# Mutating a minibinder against a halobacterial Tfx C-terminal domain protein

The target was the DNA binding protein Tfx C-terminal domain-containing protein from Halobacteria, possibly just one domain of it: MSRANVSSVEASARDNVERAKETVAFAEALSAPVRVEIPAGTDLYDAPQRVYDACDEAGVKVSQTAPDLMKTIGERAGDAVYGREVRERLLVTVAADGRIRVR

The starting design was a 78-residue minibinder: NIIIFLIERGISSRDVRKIIFRLERIIRLRRYIRRLEDEIDKDDDDDDEDKKEYLYGLKPILRRMIRRLERLIIEVLT

Predicted complex (target, then binder):
Amino acid sequence: MSRANVSSVEASARDNVERAKETVAFAEALSAPVRVEIPAGTDLYDAPQRVYDACDEAGVKVSQTAPDLMKTIGERAGDAVYGREVRERLLVTVAADGRIRVR
Amino acid sequence: NIIIFLIERGISSRDVRKIIFRLERIIRLRRYIRRLEDEIDKDDDDDDEDKKEYLYGLKPILRRMIRRLERLIIEVLT
Repeated sequence: MSRANVSSVEASARDNVERAKETVAFAEALSAPVRVEIPAGTDLYDAPQRVYDACDEAGVKVSQTAPDLMKTIGERAGDAVYGREVRERLLVTVAADGRIRVR
Repeated sequence: NIIIFLIERGISSRDVRKIIFRLERIIRLRRYIRRLEDEIDKDDDDDDEDKKEYLYGLKPILRRMIRRLERLIIEVLT
């Protein structure tokens, strides 16, 4: 297989993966995932407990550690998180399989 | 086996699941903290102060998780 052919297959596979991710995300939203609100003013280090409490009540397992959750929330919230402070209200959703999203 | 012990005490499967989830979180966080302490002991660059501050923030989280697990265990056993 030539180098050009490999690059084309790789690019097509990336597109298919992105389409699949979008479809899964849409389906999970329809499955009524656990919704966790993190108010503005929250200490980022306290955010994992909010996620754990909501998921425990819903019977949803969260496999991420507190540092994992802090990192994910901080990275996906962008400018809404500064240092340890959540500056803008965040909506964290946790799917039945434990995957999280931050809006 | 902690699952068998809890079941033999008559604790509901829902409460057993909560206890197991919280215990797993504590164990994994404690392990993470110990790895970070080891990294700090071996690492002498400028990042040490940031890592120490981060570690300092994690220890209260671990203590709170332990206290909350202890409270849950007391609650389900009484």

The site centred on a target helix carrying Tyr45 and Tyr52 among the acidic Asp46, Asp53, Asp56 and Glu57. It continued through a loop containing Lys61 and Ser63 to Pro67 and Met70 on the next helix. The binder covered this surface with its second and third helices. Every structure and binding outcome here comes from computed models and their interface ratings, not from measurement.

## Step 1: F21N/R28G

With F21N/R28G, computed binding went down sharply. On binder helix 2, Phe21 had rested against the target's Lys61, while Arg28 hydrogen-bonded to the target backbone at Ser63 and lay along Thr65. The variant could not be placed reliably. Either lost side chain might explain that, and glycine also tends to destabilise helices.

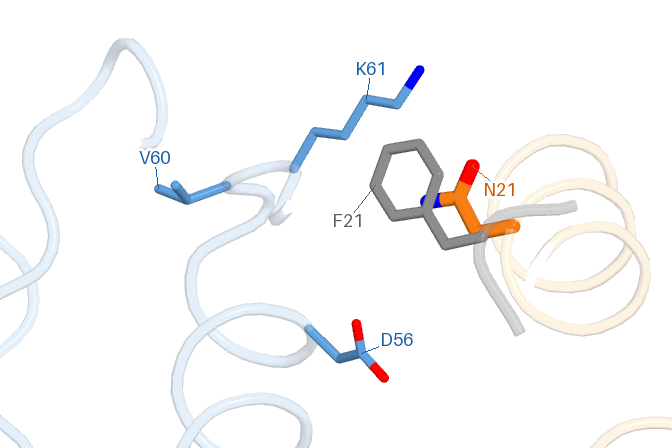
F21N on the earlier pose, with the old side chain gray, the new one orange and target Asp56, Val60 and Lys61 blue. In every panel, a dashed line is a polar contact in that particular model; the text counts only contacts that most of the models share.

## Step 2: G57F/R68N

G57F/R68N, both on helix 3, was expected to hurt binding. Where the binder's Gly57 had only grazed target Tyr45, phenylalanine leaned on Tyr45 and Arg84. Asn68, however, gave up the arginine's contact with target Gln49 and salt bridge to Asp53, and the binder's Leu58 lost target Met70. The added aromatic contact brought no net gain, though the blame could not be assigned.

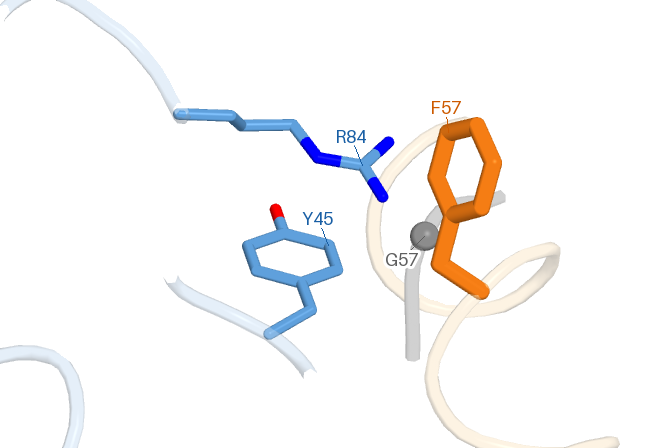
G57F beside target Tyr45 and Arg84.

## Step 3: R28K/L58M

Computed binding fell a long way with R28K/L58M, and no dependable complex emerged. Lysine kept the charge of the binder's Arg28 but lacked the guanidinium group available to bond with the target's Ser63 backbone. Methionine replaced a branched leucine that had sat against target Pro67 and Met70. Either change may have spoiled a close fit.

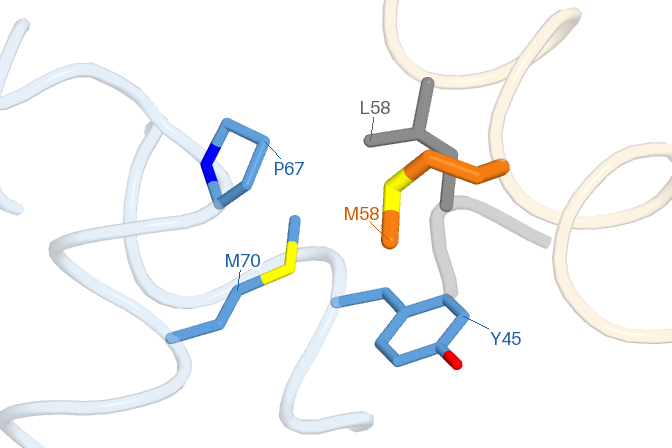
L58M near target Tyr45, Pro67 and Met70.

## Step 4: G57N

G57N raised computed binding, giving a new best design so far. The asparagine lay against target Tyr45 and hydrogen-bonded to Arg84, plausibly because its short amide could meet the ring while offering an oxygen to the arginine. The binder also resettled, its Arg28 leaving target Thr65 and its Leu58 leaving Met70. As the only mutation, Asn57 earned the credit.

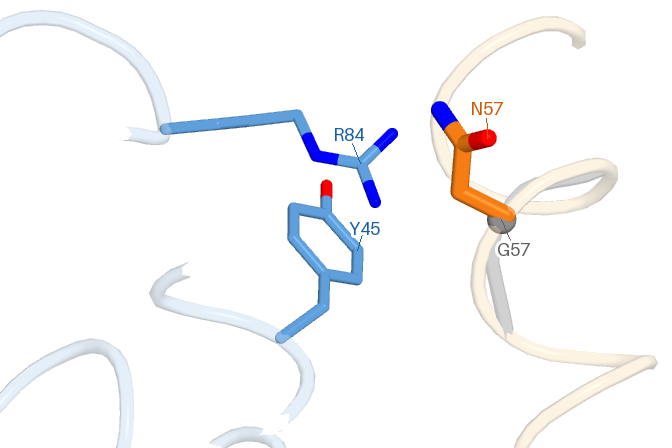
G57N by target Tyr45 and Arg84, with the old binder laid onto the new pose.

## Step 5: I20M/R30P

I20M/R30P was expected to hurt badly. The binder's Ile20 and Arg30 had merely brushed target Val17 and Val6, respectively, so lost contacts hardly explained why the model no longer settled on a pose. A likelier cause was the proline, which lacks a backbone NH and could have kinked helix 2.

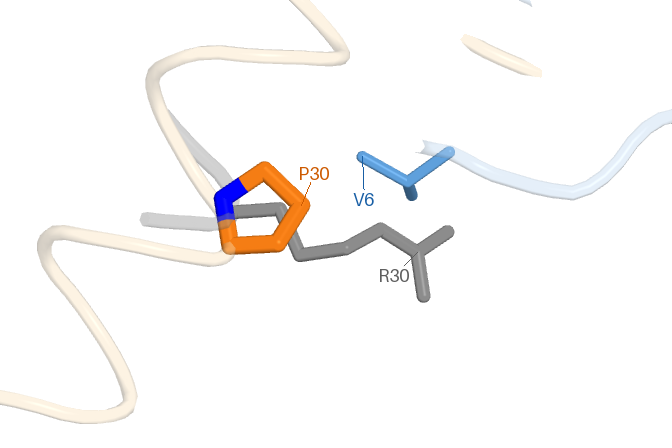
R30P near target Val6, laid onto the earlier pose.

## Step 6: R17S/E24L

A steep drop in computed binding followed R17S/E24L, leaving the binder's position uncertain. Its Arg17 had been at the fringe, near target Gly59, and its Glu24 had formed a salt bridge with target Lys61. Leucine could not keep that pairing, but serine, a poorer helix former than arginine, may also have contributed.

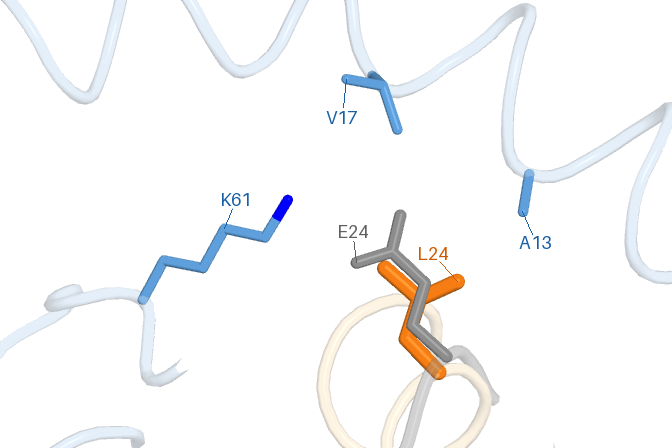
E24L on the earlier pose, among target Ala13, Val17 and Lys61.

## Step 7: R25K

R25K alone sent computed binding far down. The binder's Arg25 had lain against target Tyr52 while forming a salt bridge to Asp56, and the lysine variant yielded no trustworthy pose. Positive charge was evidently not enough. The position may need a flat group that can meet the ring and donate a hydrogen bond.

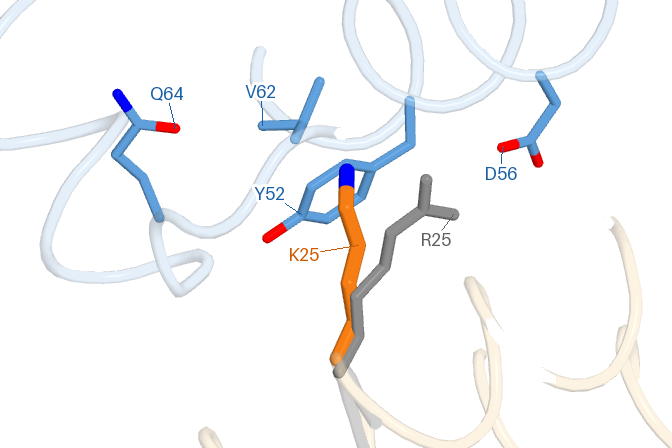
R25K on the earlier pose, beside target Tyr52, Asp56, Val62 and Gln64.

## Step 8: R31K

R31K left computed binding essentially unchanged. Neither arginine nor lysine at this helix 2 position held a lasting contact with the target, although the binder's placement moved. The swap that had been so costly at position 25 was tolerated here, presumably because nothing at the interface depended on it. The G57N design stayed in place.

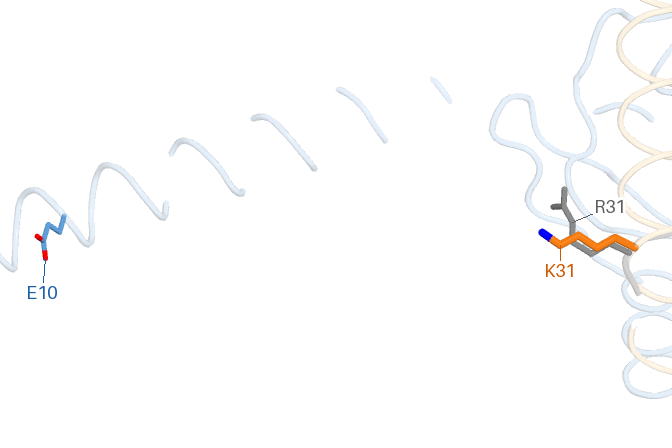
R31K with target Glu10.

## Step 9: R22K/R25H

Computed binding went up with R22K/R25H, and both mutations were carried forward. The binder's Arg22 had paired with target Asp56, whereas Lys22 bridged Asp53 as well. His25 kept the contact with target Tyr52 and exchanged the salt bridge to Asp56 for a hydrogen bond, consistent with a preference for a flat donor. The binder's Lys18 also drew against target Glu57, and its Phe21 against Asp56 and Gly59. The shorter side chains may have let helix 2 sit more snugly, but neither mutation could be credited separately.

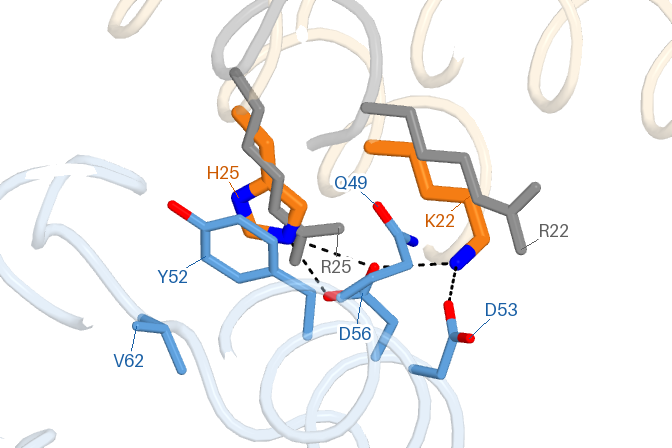
R22K and R25H facing target Tyr52, Asp53 and Asp56.

## Step 10: L58V/I66L

L58V/I66L was expected to hurt severely, and its docking was unresolved. The binder's Leu58 had covered target Pro67, which the shorter valine might not reach; valine is also less suited to a helix. Binder Ile66 had made no regular target contact, so any effect from that position was probably indirect.

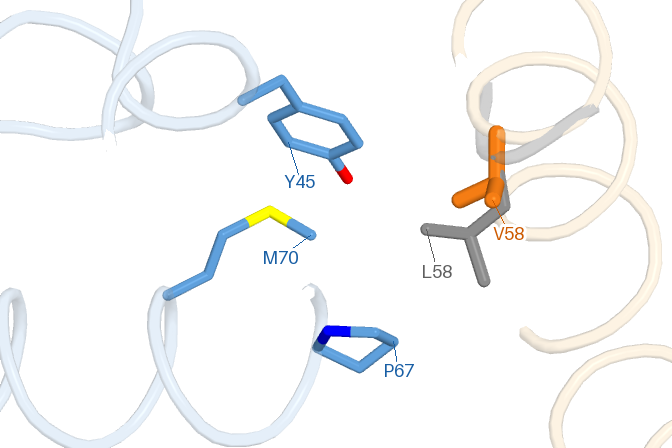
L58V on the earlier pose, near target Tyr45, Pro67 and Met70.

## Step 11: I19V/Y54H

I19V/Y54H was expected to help, and it became the best design so far. The binder's Tyr54 had simply rested on target Tyr45, while His54 kept that contact and added a hydrogen bond to it. Binder Leu58 now reached Tyr45 too, and Asn57 regained its hydrogen bond to target Arg84, which had lapsed. Binder position 19 stayed off the interface with either side chain. That made histidine the likelier source of the gain, although it was never tested alone.

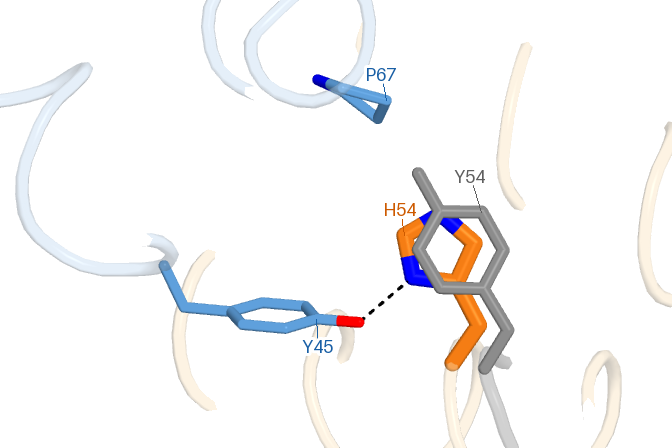
Y54H beside target Tyr45 and Pro67.

## Step 12: F21V/K22F

Computed binding plunged with F21V/K22F, and the prediction gave no convincing arrangement. The binder's Phe21 had by now spread over target Asp56, Gly59, Val60 and Lys61, more surface than valine could cover. Phenylalanine at binder position 22 offered no charge to target Asp53 and Asp56, where lysine had formed salt bridges. Both losses were plausible causes.

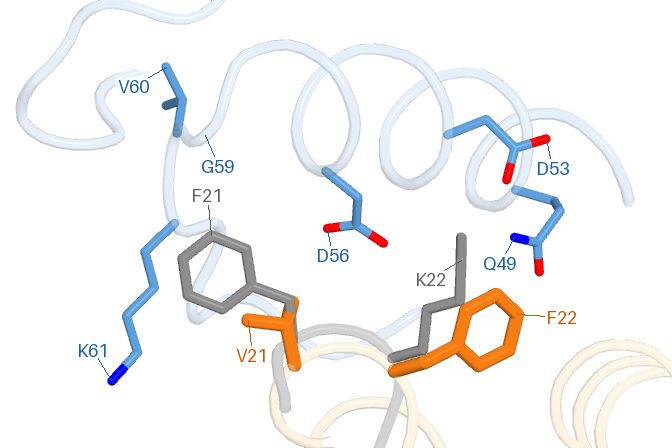
F21V and K22F opposite target Asp53, Asp56, Gly59, Val60 and Lys61.

## Step 13: E24D/K51Q

E24D/K51Q brought a large fall in computed binding, with no well-defined complex. The contacts did not explain it: the binder's Glu24 now only skimmed target Lys61, and its Lys51 had no consistent partner on the target. Aspartate's weaker helix preference was one possibility.

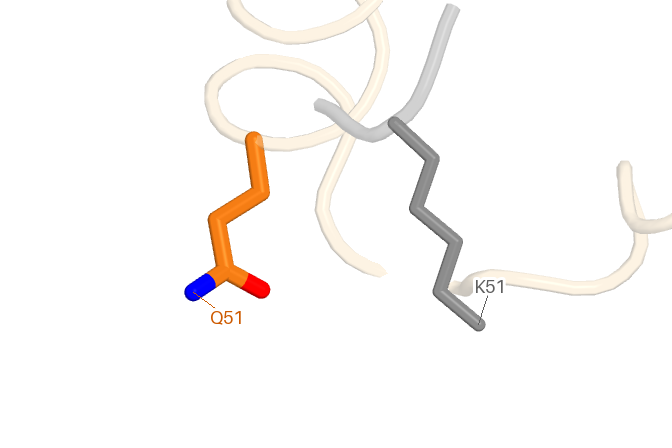
K51Q on the earlier pose, with no target residue close enough to draw.

## Step 14: E24A/R68A

E24A/R68A made no real difference to computed binding and was not kept. Neither alanine engaged the target, so the binder lost Glu24's glancing contact with target Lys61, along with Arg68's contact with Gln49 and salt bridge to Asp53. Binder Arg28 picked up a hydrogen bond to the target backbone at Val62, perhaps in compensation. In this background, neither Glu24 nor Arg68 appeared essential.

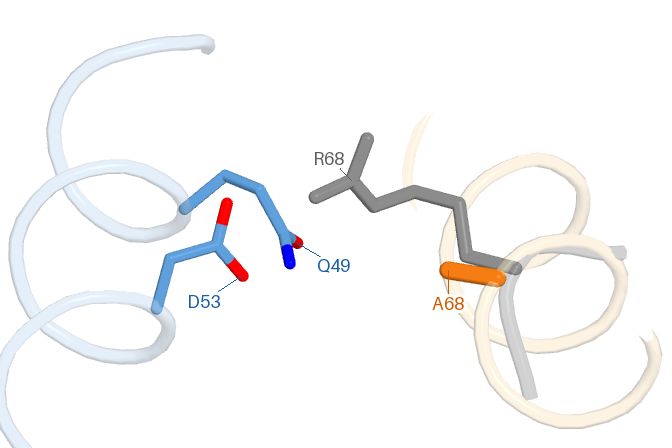
R68A across from target Gln49 and Asp53.

## Step 15: F21Q/Y32W

F21Q/Y32W was expected to do considerable harm, and the binder found no secure placement. Glutamine removed the ring of binder Phe21 from the target surface between Asp56 and Lys61. Tryptophan added bulk where binder Tyr32 had lain against target Pro67. Every replacement of Phe21 had now fared badly, though always alongside another mutation.

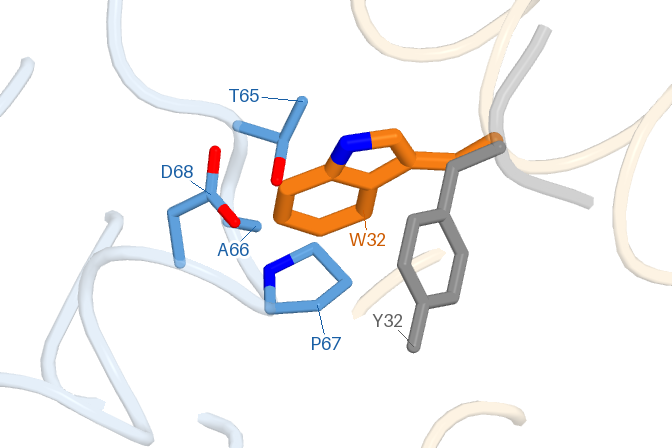
Y32W on the earlier pose, near target Thr65, Ala66, Pro67 and Asp68.

## Step 16: K22R/R64I

Computed binding went down heavily with K22R/R64I, although the complex could still be modelled. Restored binder Arg22 paired with target Asp56 but not Asp53. Binder Ile64 lost the arginine's salt bridge to target Asp46 and only grazed Gln49. Elsewhere, binder Glu24 regained its salt bridge with target Lys61, and Arg68 traded close packing for a hydrogen bond to Gln49. These gains apparently could not offset the weaker engagement of the acidic helix.

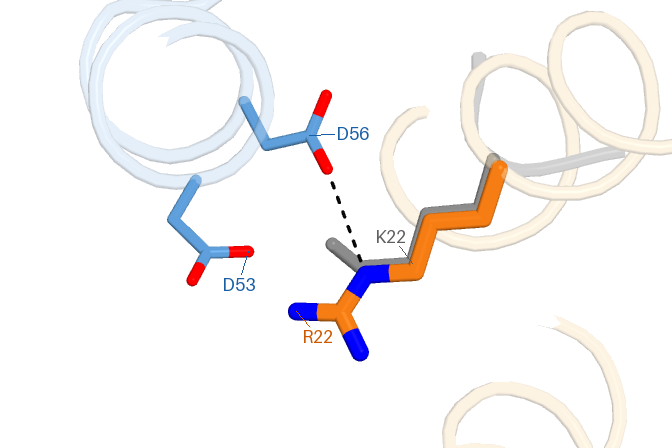
K22R facing target Asp53 and Asp56.

## Step 17: K22V

By itself, K22V cut computed binding drastically and left no credible pose. The binder's Lys22 had bridged target Asp53 and Asp56, and a short, nonpolar valine could neither reach nor complement them. This isolated the importance of position 22 and suggested that it needed a long, positive side chain.

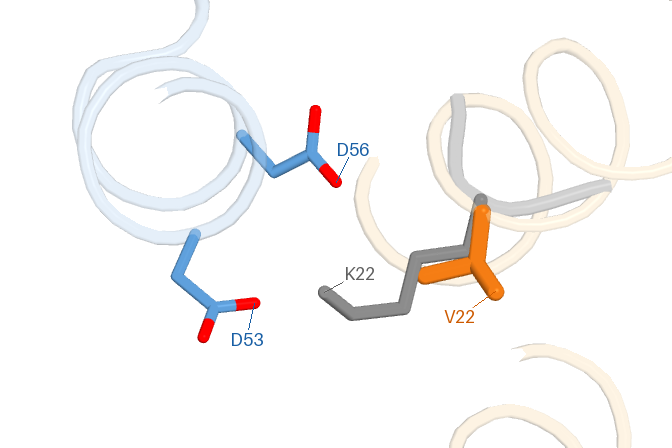
K22V on the earlier pose, opposite target Asp53 and Asp56.

## Step 18: L29K/R68M

L29K/R68M was expected to hurt greatly, and the model could not position the binder with confidence. Lysine put a charge where binder Leu29 had made nonpolar contact with target Pro67. Methionine removed binder Arg68's salt bridge to target Asp53, but since alanine had been tolerated there, suspicion fell more on L29K.

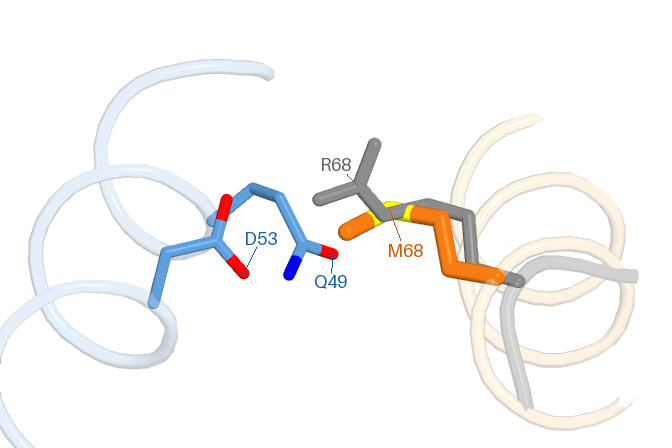
R68M on the earlier pose, near target Gln49 and Asp53.

## Step 19: K22W/R68E

With K22W/R68E, computed binding collapsed and no reliable binding mode remained. Tryptophan removed the charge that binder Lys22 had presented to target Asp53 and Asp56. Glutamate replaced binder Arg68, which had met target Gln49 and Asp53, and probably repelled the aspartate. Given K22V, the loss of Lys22 might have sufficed.

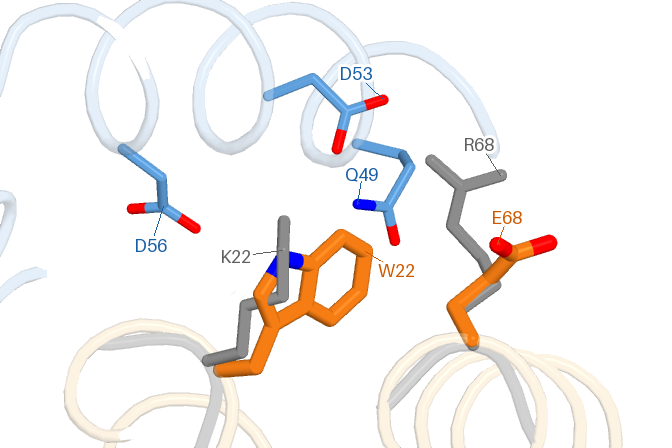
K22W and R68E on the earlier pose, facing target Gln49, Asp53 and Asp56.

## The resulting design

The best design overall came from step 11 and carried I19V/R22K/R25H/Y54H/G57N: NIIIFLIERGISSRDVRKVIFKLEHIIRLRRYIRRLEDEIDKDDDDDDEDKKEHLYNLKPILRRMIRRLERLIIEVLT

Its computed binding was far above that of the starting design, and its interface was predicted with confidence.

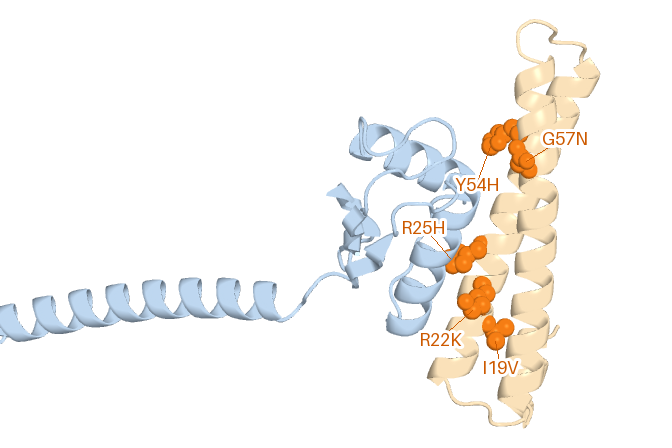
The whole final complex, with the target pale blue, the binder pale orange and side chains that differ from the start as orange spheres.

## What this target wants from a binder

Along the target's acidic helix, the predictions favored a long, positive side chain at binder position 22, best of all a lysine spanning Asp53 and Asp56. Binder Lys18 and Arg64 paired with target Glu57 and Asp46, though neither was tested alone. Position 25 suited a flat hydrogen-bond donor, histidine or arginine, against target Tyr52 and Asp56, with binder Met65 also meeting that tyrosine.

Around target Tyr45, the models favored compact polar groups: asparagine at binder position 57, reaching target Arg84, and probably histidine at 54. They also supported keeping binder Phe21 over the target loop, Arg28 at the backbone of target Ser63, and Leu29, Tyr32 and Leu58 around target Pro67, although that evidence came from paired mutations. Binder position 31 accepted lysine, and positions 24 and 68 accepted alanine together.

The clearest things to avoid were a nonpolar residue at binder position 22 and lysine at 25. More tentatively, the predictions argued against proline or glycine within helix 2, a smaller residue at 21, a charge against target Pro67, and an acid facing the target's aspartates.